Mutational analysis of an antibody Fv against a Burkholderiales TNT domain-containing protein

An arginine in a loop of the target, a TNT domain-containing protein from Burkholderiales, distinguished the site: both chains of the starting antibody Fv converged on it. All structures and binding outcomes described here were computed, and none came from an assay.

Target sequence: MAHCRNDPYAEERKAAEAAGWKKPDGSVWWPPNRGFQGDPVATELQPGQQLDRYGSERGTFMATAGTPYTDRALAPGTDKIALLNNYEVAKAITVKAGPAIPWFGEQGLGTQFETEKSVGELVATGCLLRK

Starting Fv: VH: EVKLEESGGGLVQPGGSMKLSCAASGFTIRLKSMDWVRQSPEKGLEWVAEISYDGKIRAIHYAESVKGRFTVSRDDSKSSVYLQMNSLRAEDTGIYYCSGDDFKYWGQGTLVTVSA VL: QVVLTQSPGIMSASPGEKVTITCSASSSLTNMYWFQQKPGTSPKLWIYSTSNLASGVPARFRGSGSGTSYSLTISRMEAEDAATYYCQQDLIYPLTFGGGTKLEIK

Modelled complex:
Amino acid sequence: MAHCRNDPYAEERKAAEAAGWKKPDGSVWWPPNRGFQGDPVATELQPGQQLDRYGSERGTFMATAGTPYTDRALAPGTDKIALLNNYEVAKAITVKAGPAIPWFGEQGLGTQFETEKSVGELVATGCLLRK
Amino acid sequence: EVKLEESGGGLVQPGGSMKLSCAASGFTIRLKSMDWVRQSPEKGLEWVAEISYDGKIRAIHYAESVKGRFTVSRDDSKSSVYLQMNSLRAEDTGIYYCSGDDFKYWGQGTLVTVSA
Amino acid sequence: QVVLTQSPGIMSASPGEKVTITCSASSSLTNMYWFQQKPGTSPKLWIYSTSNLASGVPARFRGSGSGTSYSLTISRMEAEDAATYYCQQDLIYPLTFGGGTKLEIK
């Protein structure tokens, strides 16, 4: 077999890579599907789960704490302009969970979580604890 | 030296439209949060819109009072942020500020007056 | 929506006096931001993450608080501190500002 698997995002990824991960207006060419490889699954995170995130608490995307940077498939330079913030689940929360699409020249496939409410709201309501 | 400069304000009739621009210099807006905030004597400071980055997506949020009428956008190649305002109302009157990098930088503001 | 109520709305202080401005939130928060604005100018970030002074802010300023109660304190009032001060939260959409406290020099 000439290739390992069918990847529904492969054509867009190739086009985005050829364009340097930028749209004609110079903005970032974000991955499709909100960055999920395949359909994410509703998952309940239990108290004690360790999570982290690059960036502000106004966002909704997190990872399992300690996920290697290359597995996250974040926009180039994210680790230079954003701090890595650590959190612990204090009350069970329902999230969408799934692997990250390989994108931005990174291998991806690390688990990413998308919350319904911002990280800041989850901290304010006691669902997440800042570490 | 960082500068944000708003433009495009002026007088407009109720129901009209207007597009504000915010040009940044000395600062790359790529991967940074950019916000519009307005100020009036009646309502004080009021957050209007955000266009930012949330890991995997461009994040866009609006105040409830402008949702459906205003559209925020950005052109990173021109270091610019825009606010398209439609169906304008008298209560939209105020000074509109462009603010960047989680409110670290502010422009001088541009006045929008919605009056018959 | 989180309502931020500042107190007092207007106050005066003599040079050298200690000044405290409060910001009460309708919901529990974990951070507060403060902005200084002088007439004819845009707001300036003054205090971030509750207690950190922005670049160039004099050391006589202090921020504190948690939960629903936050404050900005000036240990010794100076004439240049006369301005309007706004608190702001950015944790829960929509983002909101307090109504402002106008601080005047006696």
């Amino acid at each position: 077999m000439a290739h390992c698997r069918n990847d529904p995002y492969a054509e867009e990824r190739k086009a985005a890579e050829a364009a340097g991960w930028k749209k004609p207006d110079g903005s970032v060419w974000w991955p499709p599907n909100r960055g999920f490889q395949g359909d994410p699954v509703a998952t309940e995170l239990q108290p004690g789960q360790q999570l982290d995130r690059y960036g502000s608490e106004r966002g909704t995307f997190m990872a399992t704490a300690g996920t290697p940077y290359t597995d996250r498939a974040l926009a180039p330079g994210t680790d230079k302009i954003a701090l890595l913030n650590n959190y612990e689940v204090a009350k069970a929360i329902t999230v969408k969970a799934g692997p990250a699409i390989p994108w931005f020249g990174e291998q991806g496939l690390g688990t990413q979580f998308e919350t319904e409410k911002s990280v800041g709201e989850l901290v304010a309501t006691g669902c997440l604890l800042r570490k | 030296e960082v500068k944000l400069e708003e433009s495009g304000g002026g007088l407009v009739q109720p129901g009209g439209s207007m597009k504000l621009s915010c040009a940044a210099s000395g600062f790359t807006i790529r991967l940074k949060s950019m916000d519009w905030v307005r100020q009036s004597p009646e309502k004080g400071l009021e957050w209007v819109a955000e266009i930012s980055y949330d890991g995997k997506i461009r994040a866009i949020h609006y105040a409830e009072s402008v949702k459906g009428r205003f559209t925020v956008s950005r052109d990173d190649s021109k270091s610019s942020v825009y606010l398209q305002m439609n169906s304008l109302r008298a209560e939209d009157t105020g000074i509109y500020y462009c603010s960047g990098d989680d409110f670290k930088y502010w422009g001088q503001g541009t006045l929008v007056t919605v009056s018959a | 929506q989180v309502v931020l109520t500042q107190s007092p709305g207007i106050m005066s202080a003599s040079p050298g006096e200690k000044v405290t401005i409060t910001c009460s939130a309708s919901s529990s928060l974990t951070n507060m931001y403060w902005f200084q604005q002088k007439p004819g100018t845009s707001p300036k970030l003054w205090i971030y993450s509750t207690s950190n002074l922005a670049s160039g802010v004099p050391a006589r300023f202090r921020g504190s608080g948690s939960g629903t109660s936050y404050s900005l304190t000036i240990s010794r009032m100076e004439a240049e501190d006369a301005a309007t001060y706004y608190c702001q939260q950015d944790l829960i959409y929509p983002l909101t500002f307090g109504g402002g406290t106008k601080l005047e020099i006696k």

Residues are numbered sequentially along each chain, not by an antibody convention. Each candidate was made from, and compared with, the best design so far, termed the reference.

1. Mutating heavy-chain glutamate 50 to tryptophan and tyrosine 53 to glutamine gave a predicted affinity far below that of the starting reference. Glu50 had formed a salt bridge with target Arg58, while Tyr53 had rested against target Trp30 and hydrogen-bonded to target Thr78. The candidate could not be placed reliably on the target, so either loss may have contributed. Neither mutation was kept.

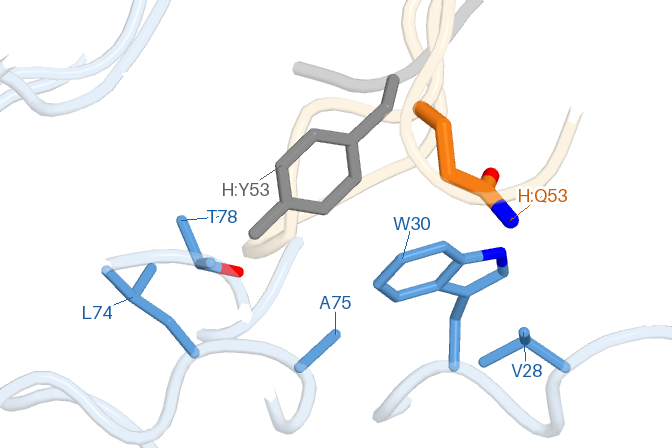
Heavy-chain tyrosine 53 (gray) to glutamine (orange), with target Val28, Trp30, Leu74, Ala75 and Thr78 in blue. Dashes in these pictures mark polar contacts in a single prediction; the discussion ignores those that don't recur across predictions.

2. The candidate with heavy-chain leucine 31 to tyrosine was expected to bind far less avidly than the reference and was discarded. Leucine had lain against target Trp30, Ala75 and Ile81. Tyrosine also reached target Val28 and Pro76, but heavy-chain Arg30 lost its hydrogen bond to the Pro76 backbone, and heavy-chain Arg58 its bond to target Ser27. The larger ring may have displaced the surrounding loops.

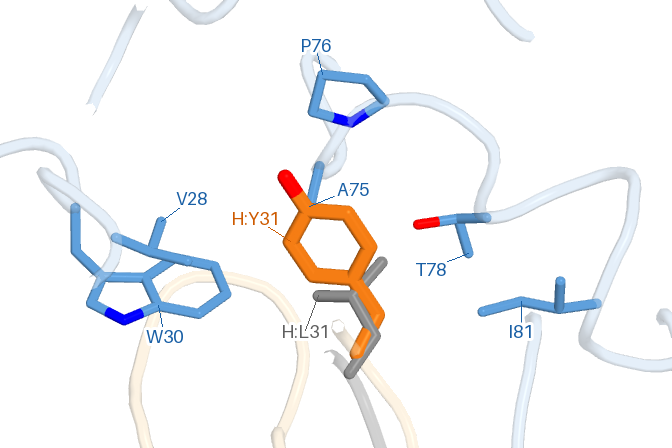
Heavy-chain leucine 31 to tyrosine, with target Val28, Trp30, Ala75, Pro76 and Ile81.

3. When heavy-chain aspartate 102 to glutamate and light-chain leucine 29 to valine were applied, predicted binding strengthened, giving a new reference. Glu102 preserved the salt bridge to target Arg58, and position 29 made no lasting contact in either form. The light-chain Asp90 backbone gained a hydrogen bond to that arginine, although heavy-chain Asp35 lost its bridge to it. The longer acid perhaps reached the arginine more comfortably, but neither mutation was tested alone.

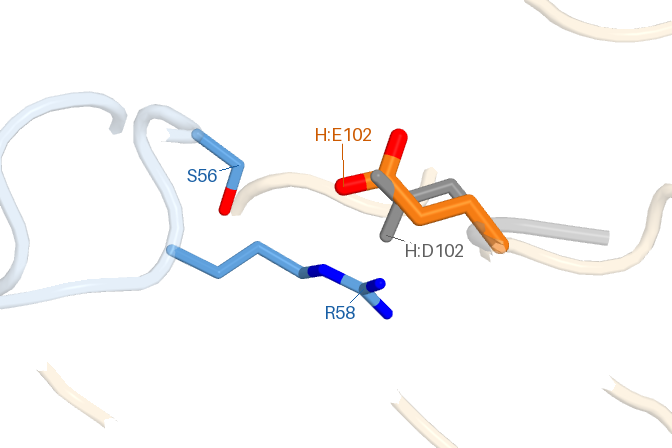
Heavy-chain aspartate 102 to glutamate, with target Ser56 and Arg58.

4. The computed consequence of light-chain threonine 30 to leucine was weakened binding, and the reference stood. Both side chains touched Val123 and Ala124 in a target helix, but leucine, lacking a hydroxyl, gave up the hydrogen bond to target Arg130. New packing against target Gly120 apparently did not compensate.

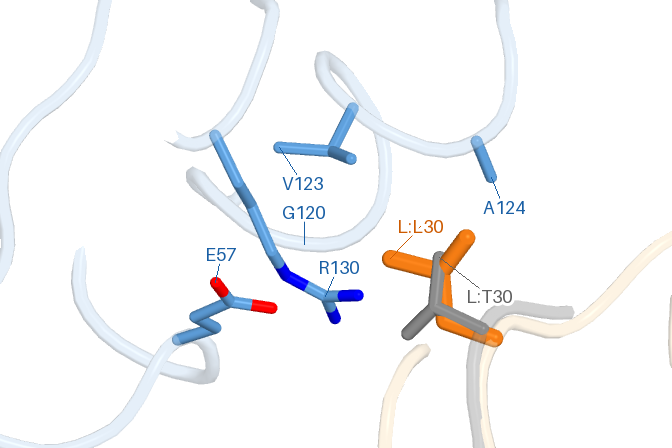
Light-chain threonine 30 to leucine, with target Gly120, Val123, Ala124 and Arg130.

5. With heavy-chain aspartate 54 to glutamine and light-chain leucine 91 to aspartate in place, the candidate was predicted to underperform the reference greatly and was dropped. Asp54 had formed a salt bridge with target Arg53 and hydrogen-bonded to target Thr60, while Leu91 had touched target Glu57. No dependable binding geometry emerged. Removing a paired charge and placing an acid near a glutamate were both plausible causes.

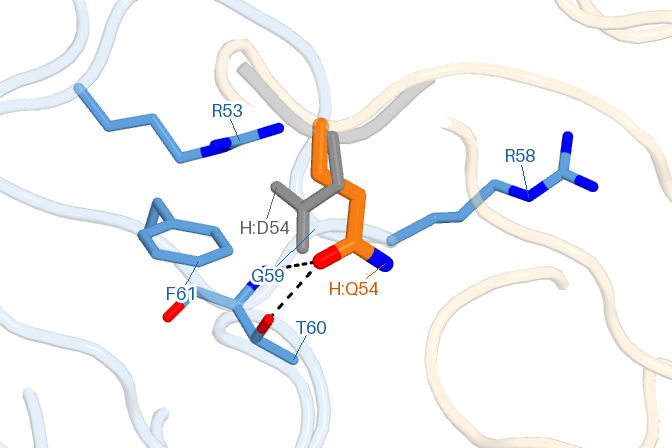
Heavy-chain aspartate 54 to glutamine, with target Arg53, Gly59, Thr60 and Phe61.

6. The variant combining heavy-chain leucine 31 to alanine and glycine 55 to alanine had much lower modelled affinity than the reference and was set aside. Ala31 only grazed target Ile81 and no longer reached target Trp30 or Ala75. Ala55 gained contact with target Phe61, while heavy-chain Glu102 lost its salt bridge to target Arg58. Uncovering the hydrophobic patch probably hurt, though the added methyl at position 55 may also have done so.

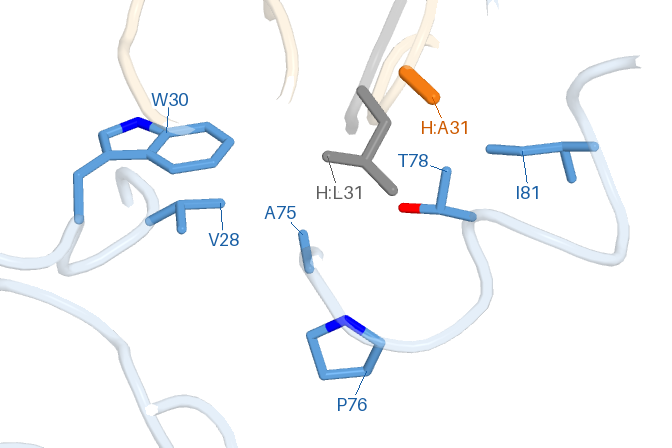
Heavy-chain leucine 31 to alanine, with target Trp30, Ala75 and Ile81.

7. The candidate with light-chain aspartate 90 to asparagine was expected to bind more avidly than the reference, and replaced it. The Asp90 backbone had hydrogen-bonded to target Arg58, whereas Asn90 scarcely met that residue. The contacts therefore did not explain the gain.

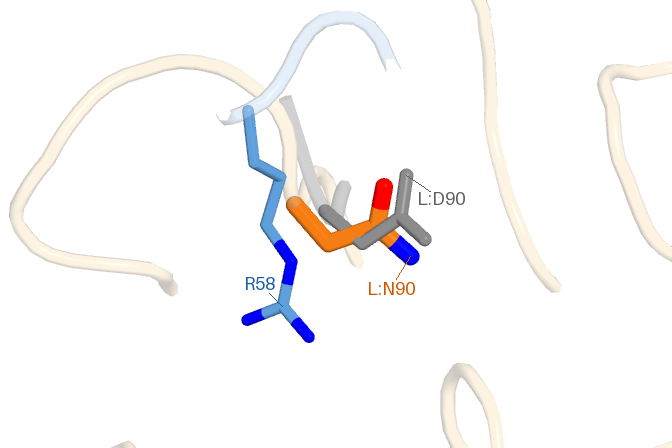
Light-chain aspartate 90 to asparagine, with target Arg58.

8. On mutating light-chain leucine 95 to tyrosine, binding was predicted to weaken, so leucine stayed. Tyrosine retained the packing against target Arg58 and added a hydrogen bond, but heavy-chain Ser33 lost its hydrogen bond to that arginine and light-chain Tyr93 lost its packing there. The ring seemed to crowd out existing partners.

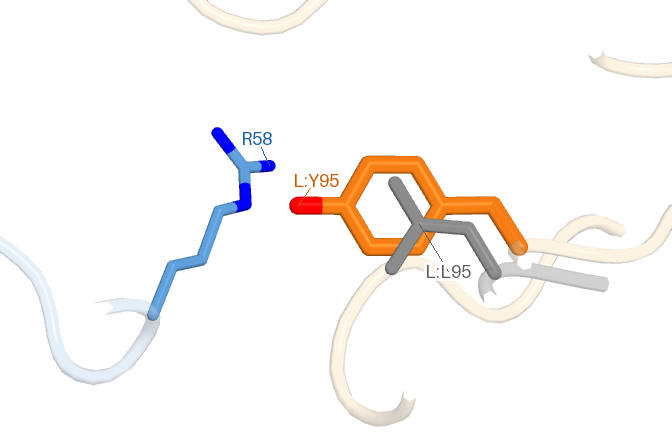
Light-chain leucine 95 to tyrosine, with target Arg58.

9. The modelled consequence of heavy-chain leucine 31 to glutamine was greatly weakened binding, and the mutation was rejected. Glutamine kept contact with target Ile81 but not with target Trp30 or Ala75, suggesting that a polar amide suited this nonpolar patch poorly. Heavy-chain Arg30 also lost its bond to the target Pro76 backbone and lay near the similarly charged target Lys22.

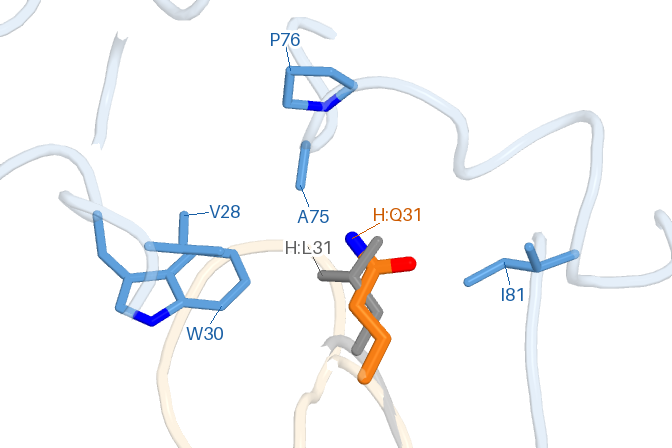
Heavy-chain leucine 31 to glutamine, with target Trp30, Ala75, Pro76 and Ile81.

10. With light-chain threonine 30 to serine in place, the candidate was predicted to outperform the reference and succeeded it. Serine kept the hydrogen bond to target Arg130 and the packing against target Val123 and Ala124. It also bonded to the target Gly120 backbone and, through its own backbone, to Arg130. Elsewhere, heavy-chain Glu102 gained a hydrogen bond to target Ser56, and light-chain Ser28 to the target Ala124 backbone. Shedding the methyl while keeping the hydroxyl probably let the loop settle closer.

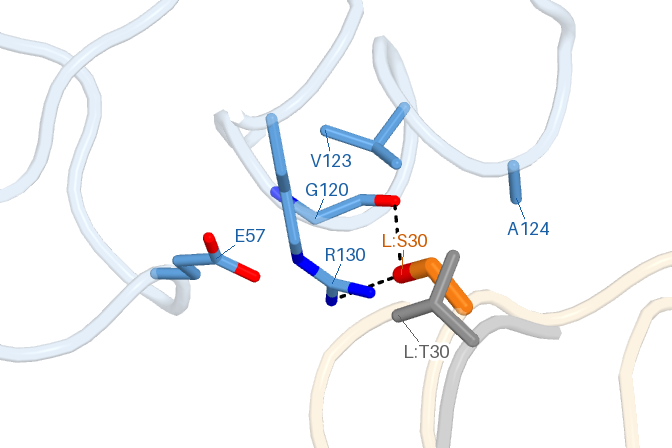
Light-chain threonine 30 to serine, with target Gly120, Val123, Ala124 and Arg130.

11. The variant with heavy-chain isoleucine 57 to leucine and light-chain leucine 91 to serine had about the same computed affinity as the reference, which was retained. Leu57 lay against target Arg34 and Phe61 as isoleucine had. Ser91 exchanged packing against target Glu57 and Arg58 for a backbone-to-backbone hydrogen bond with target Glu121, possibly an even trade.

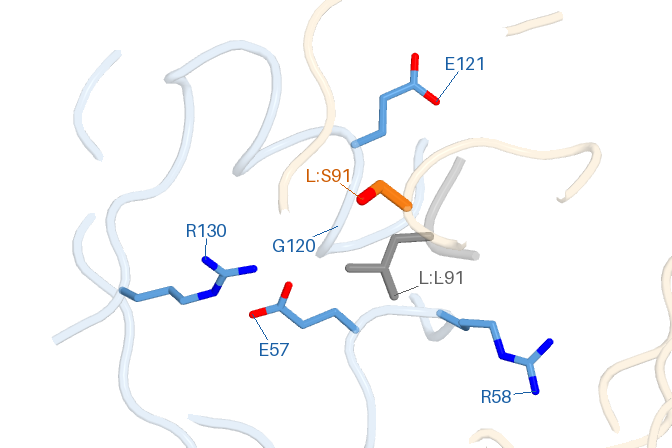
Light-chain leucine 91 to serine, with target Glu57, Arg58, Gly120 and Glu121.

12. The candidate with heavy-chain lysine 56 to proline and arginine 58 to glutamate was expected to bind more avidly, and became the reference. Proline surrendered lysine's hydrogen bonds to target Gln112 and the backbone of target Arg72 and Ala73, but stayed against target Gly35 and Phe61 and added target Arg34. Glu58 rested on target Trp30, which the arginine had only brushed. A stiffer loop or less positive charge near an arginine-rich surface might have helped; the two effects were not separated.

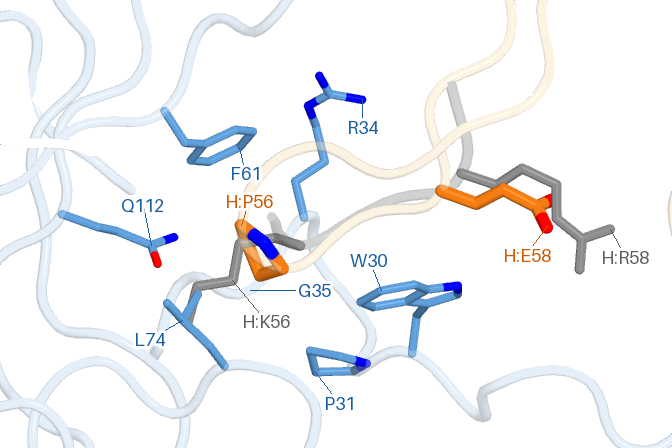
Heavy-chain lysine 56 to proline and arginine 58 to glutamate, with target Trp30, Arg34, Gly35, Phe61 and Gln112.

13. When light-chain serine 28 to threonine was applied, predicted binding persisted essentially unchanged, and serine was kept. Packing against target Ala124 replaced a hydrogen bond to its backbone, apparently with little net effect.

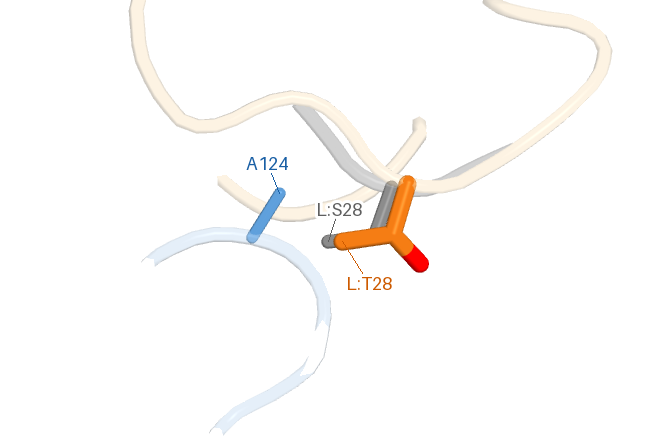
Light-chain serine 28 to threonine, with target Ala124.

14. The computed consequence of heavy-chain aspartate 35 to tryptophan and glutamate 102 to tyrosine was much weaker binding, and both were discarded. In the reference, each acid formed a salt bridge with target Arg58, Asp35 having regained its own. Trp35 hardly touched the arginine, and Tyr102 merely lay against it and target Ser56. Light-chain Ser28 and Ser30 also lost hydrogen bonds to the target helix. Lost charge pairing and added bulk were the likely causes.

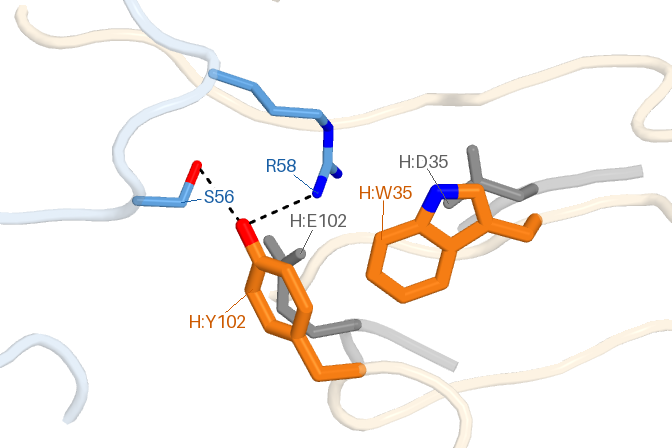
Heavy-chain aspartate 35 to tryptophan and glutamate 102 to tyrosine, with target Ser56 and Arg58.

Candidate 12 was the best overall, with a confidently modelled interface and far better predicted binding than the starting Fv. Its heavy chain carried lysine 56 to proline, arginine 58 to glutamate and aspartate 102 to glutamate. Its light chain carried leucine 29 to valine, threonine 30 to serine and aspartate 90 to asparagine.

Final Fv: VH: EVKLEESGGGLVQPGGSMKLSCAASGFTIRLKSMDWVRQSPEKGLEWVAEISYDGPIEAIHYAESVKGRFTVSRDDSKSSVYLQMNSLRAEDTGIYYCSGDEFKYWGQGTLVTVSA VL: QVVLTQSPGIMSASPGEKVTITCSASSSVSNMYWFQQKPGTSPKLWIYSTSNLASGVPARFRGSGSGTSYSLTISRMEAEDAATYYCQQNLIYPLTFGGGTKLEIK

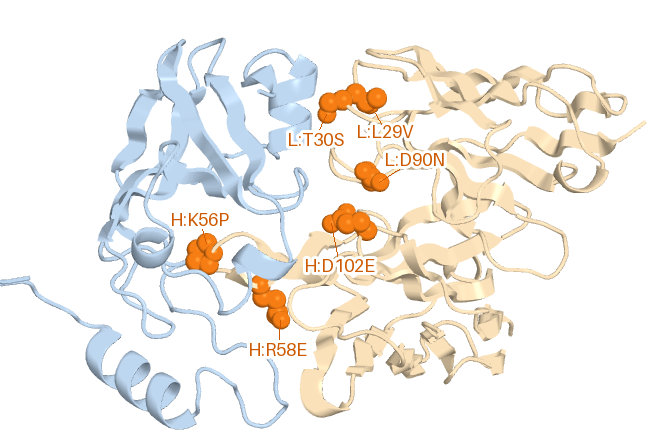
The final complex, with the target pale blue, the binder pale orange and side chains differing from the start as orange spheres.

The predictions favored surrounding target Arg58 with acids at heavy-chain positions 35, 50 and 102, supported by light-chain Tyr93 and Leu95, with neutral asparagine at light-chain position 90. They preferred a medium-sized aliphatic residue, leucine, at heavy-chain position 31 against target Trp30, Ala75 and Ile81, and a small hydroxyl-bearing residue at light-chain position 30 beside target Arg130. The favored design also paired heavy-chain Asp54 with target Arg53 and covered target Phe61 with nonpolar heavy-chain Pro56 and Ile57, although these positions were never varied alone. The predictions disfavored larger, smaller or polar replacements for heavy-chain Leu31, loss of the hydroxyl at light-chain position 30, and new aromatic bulk around target Arg58.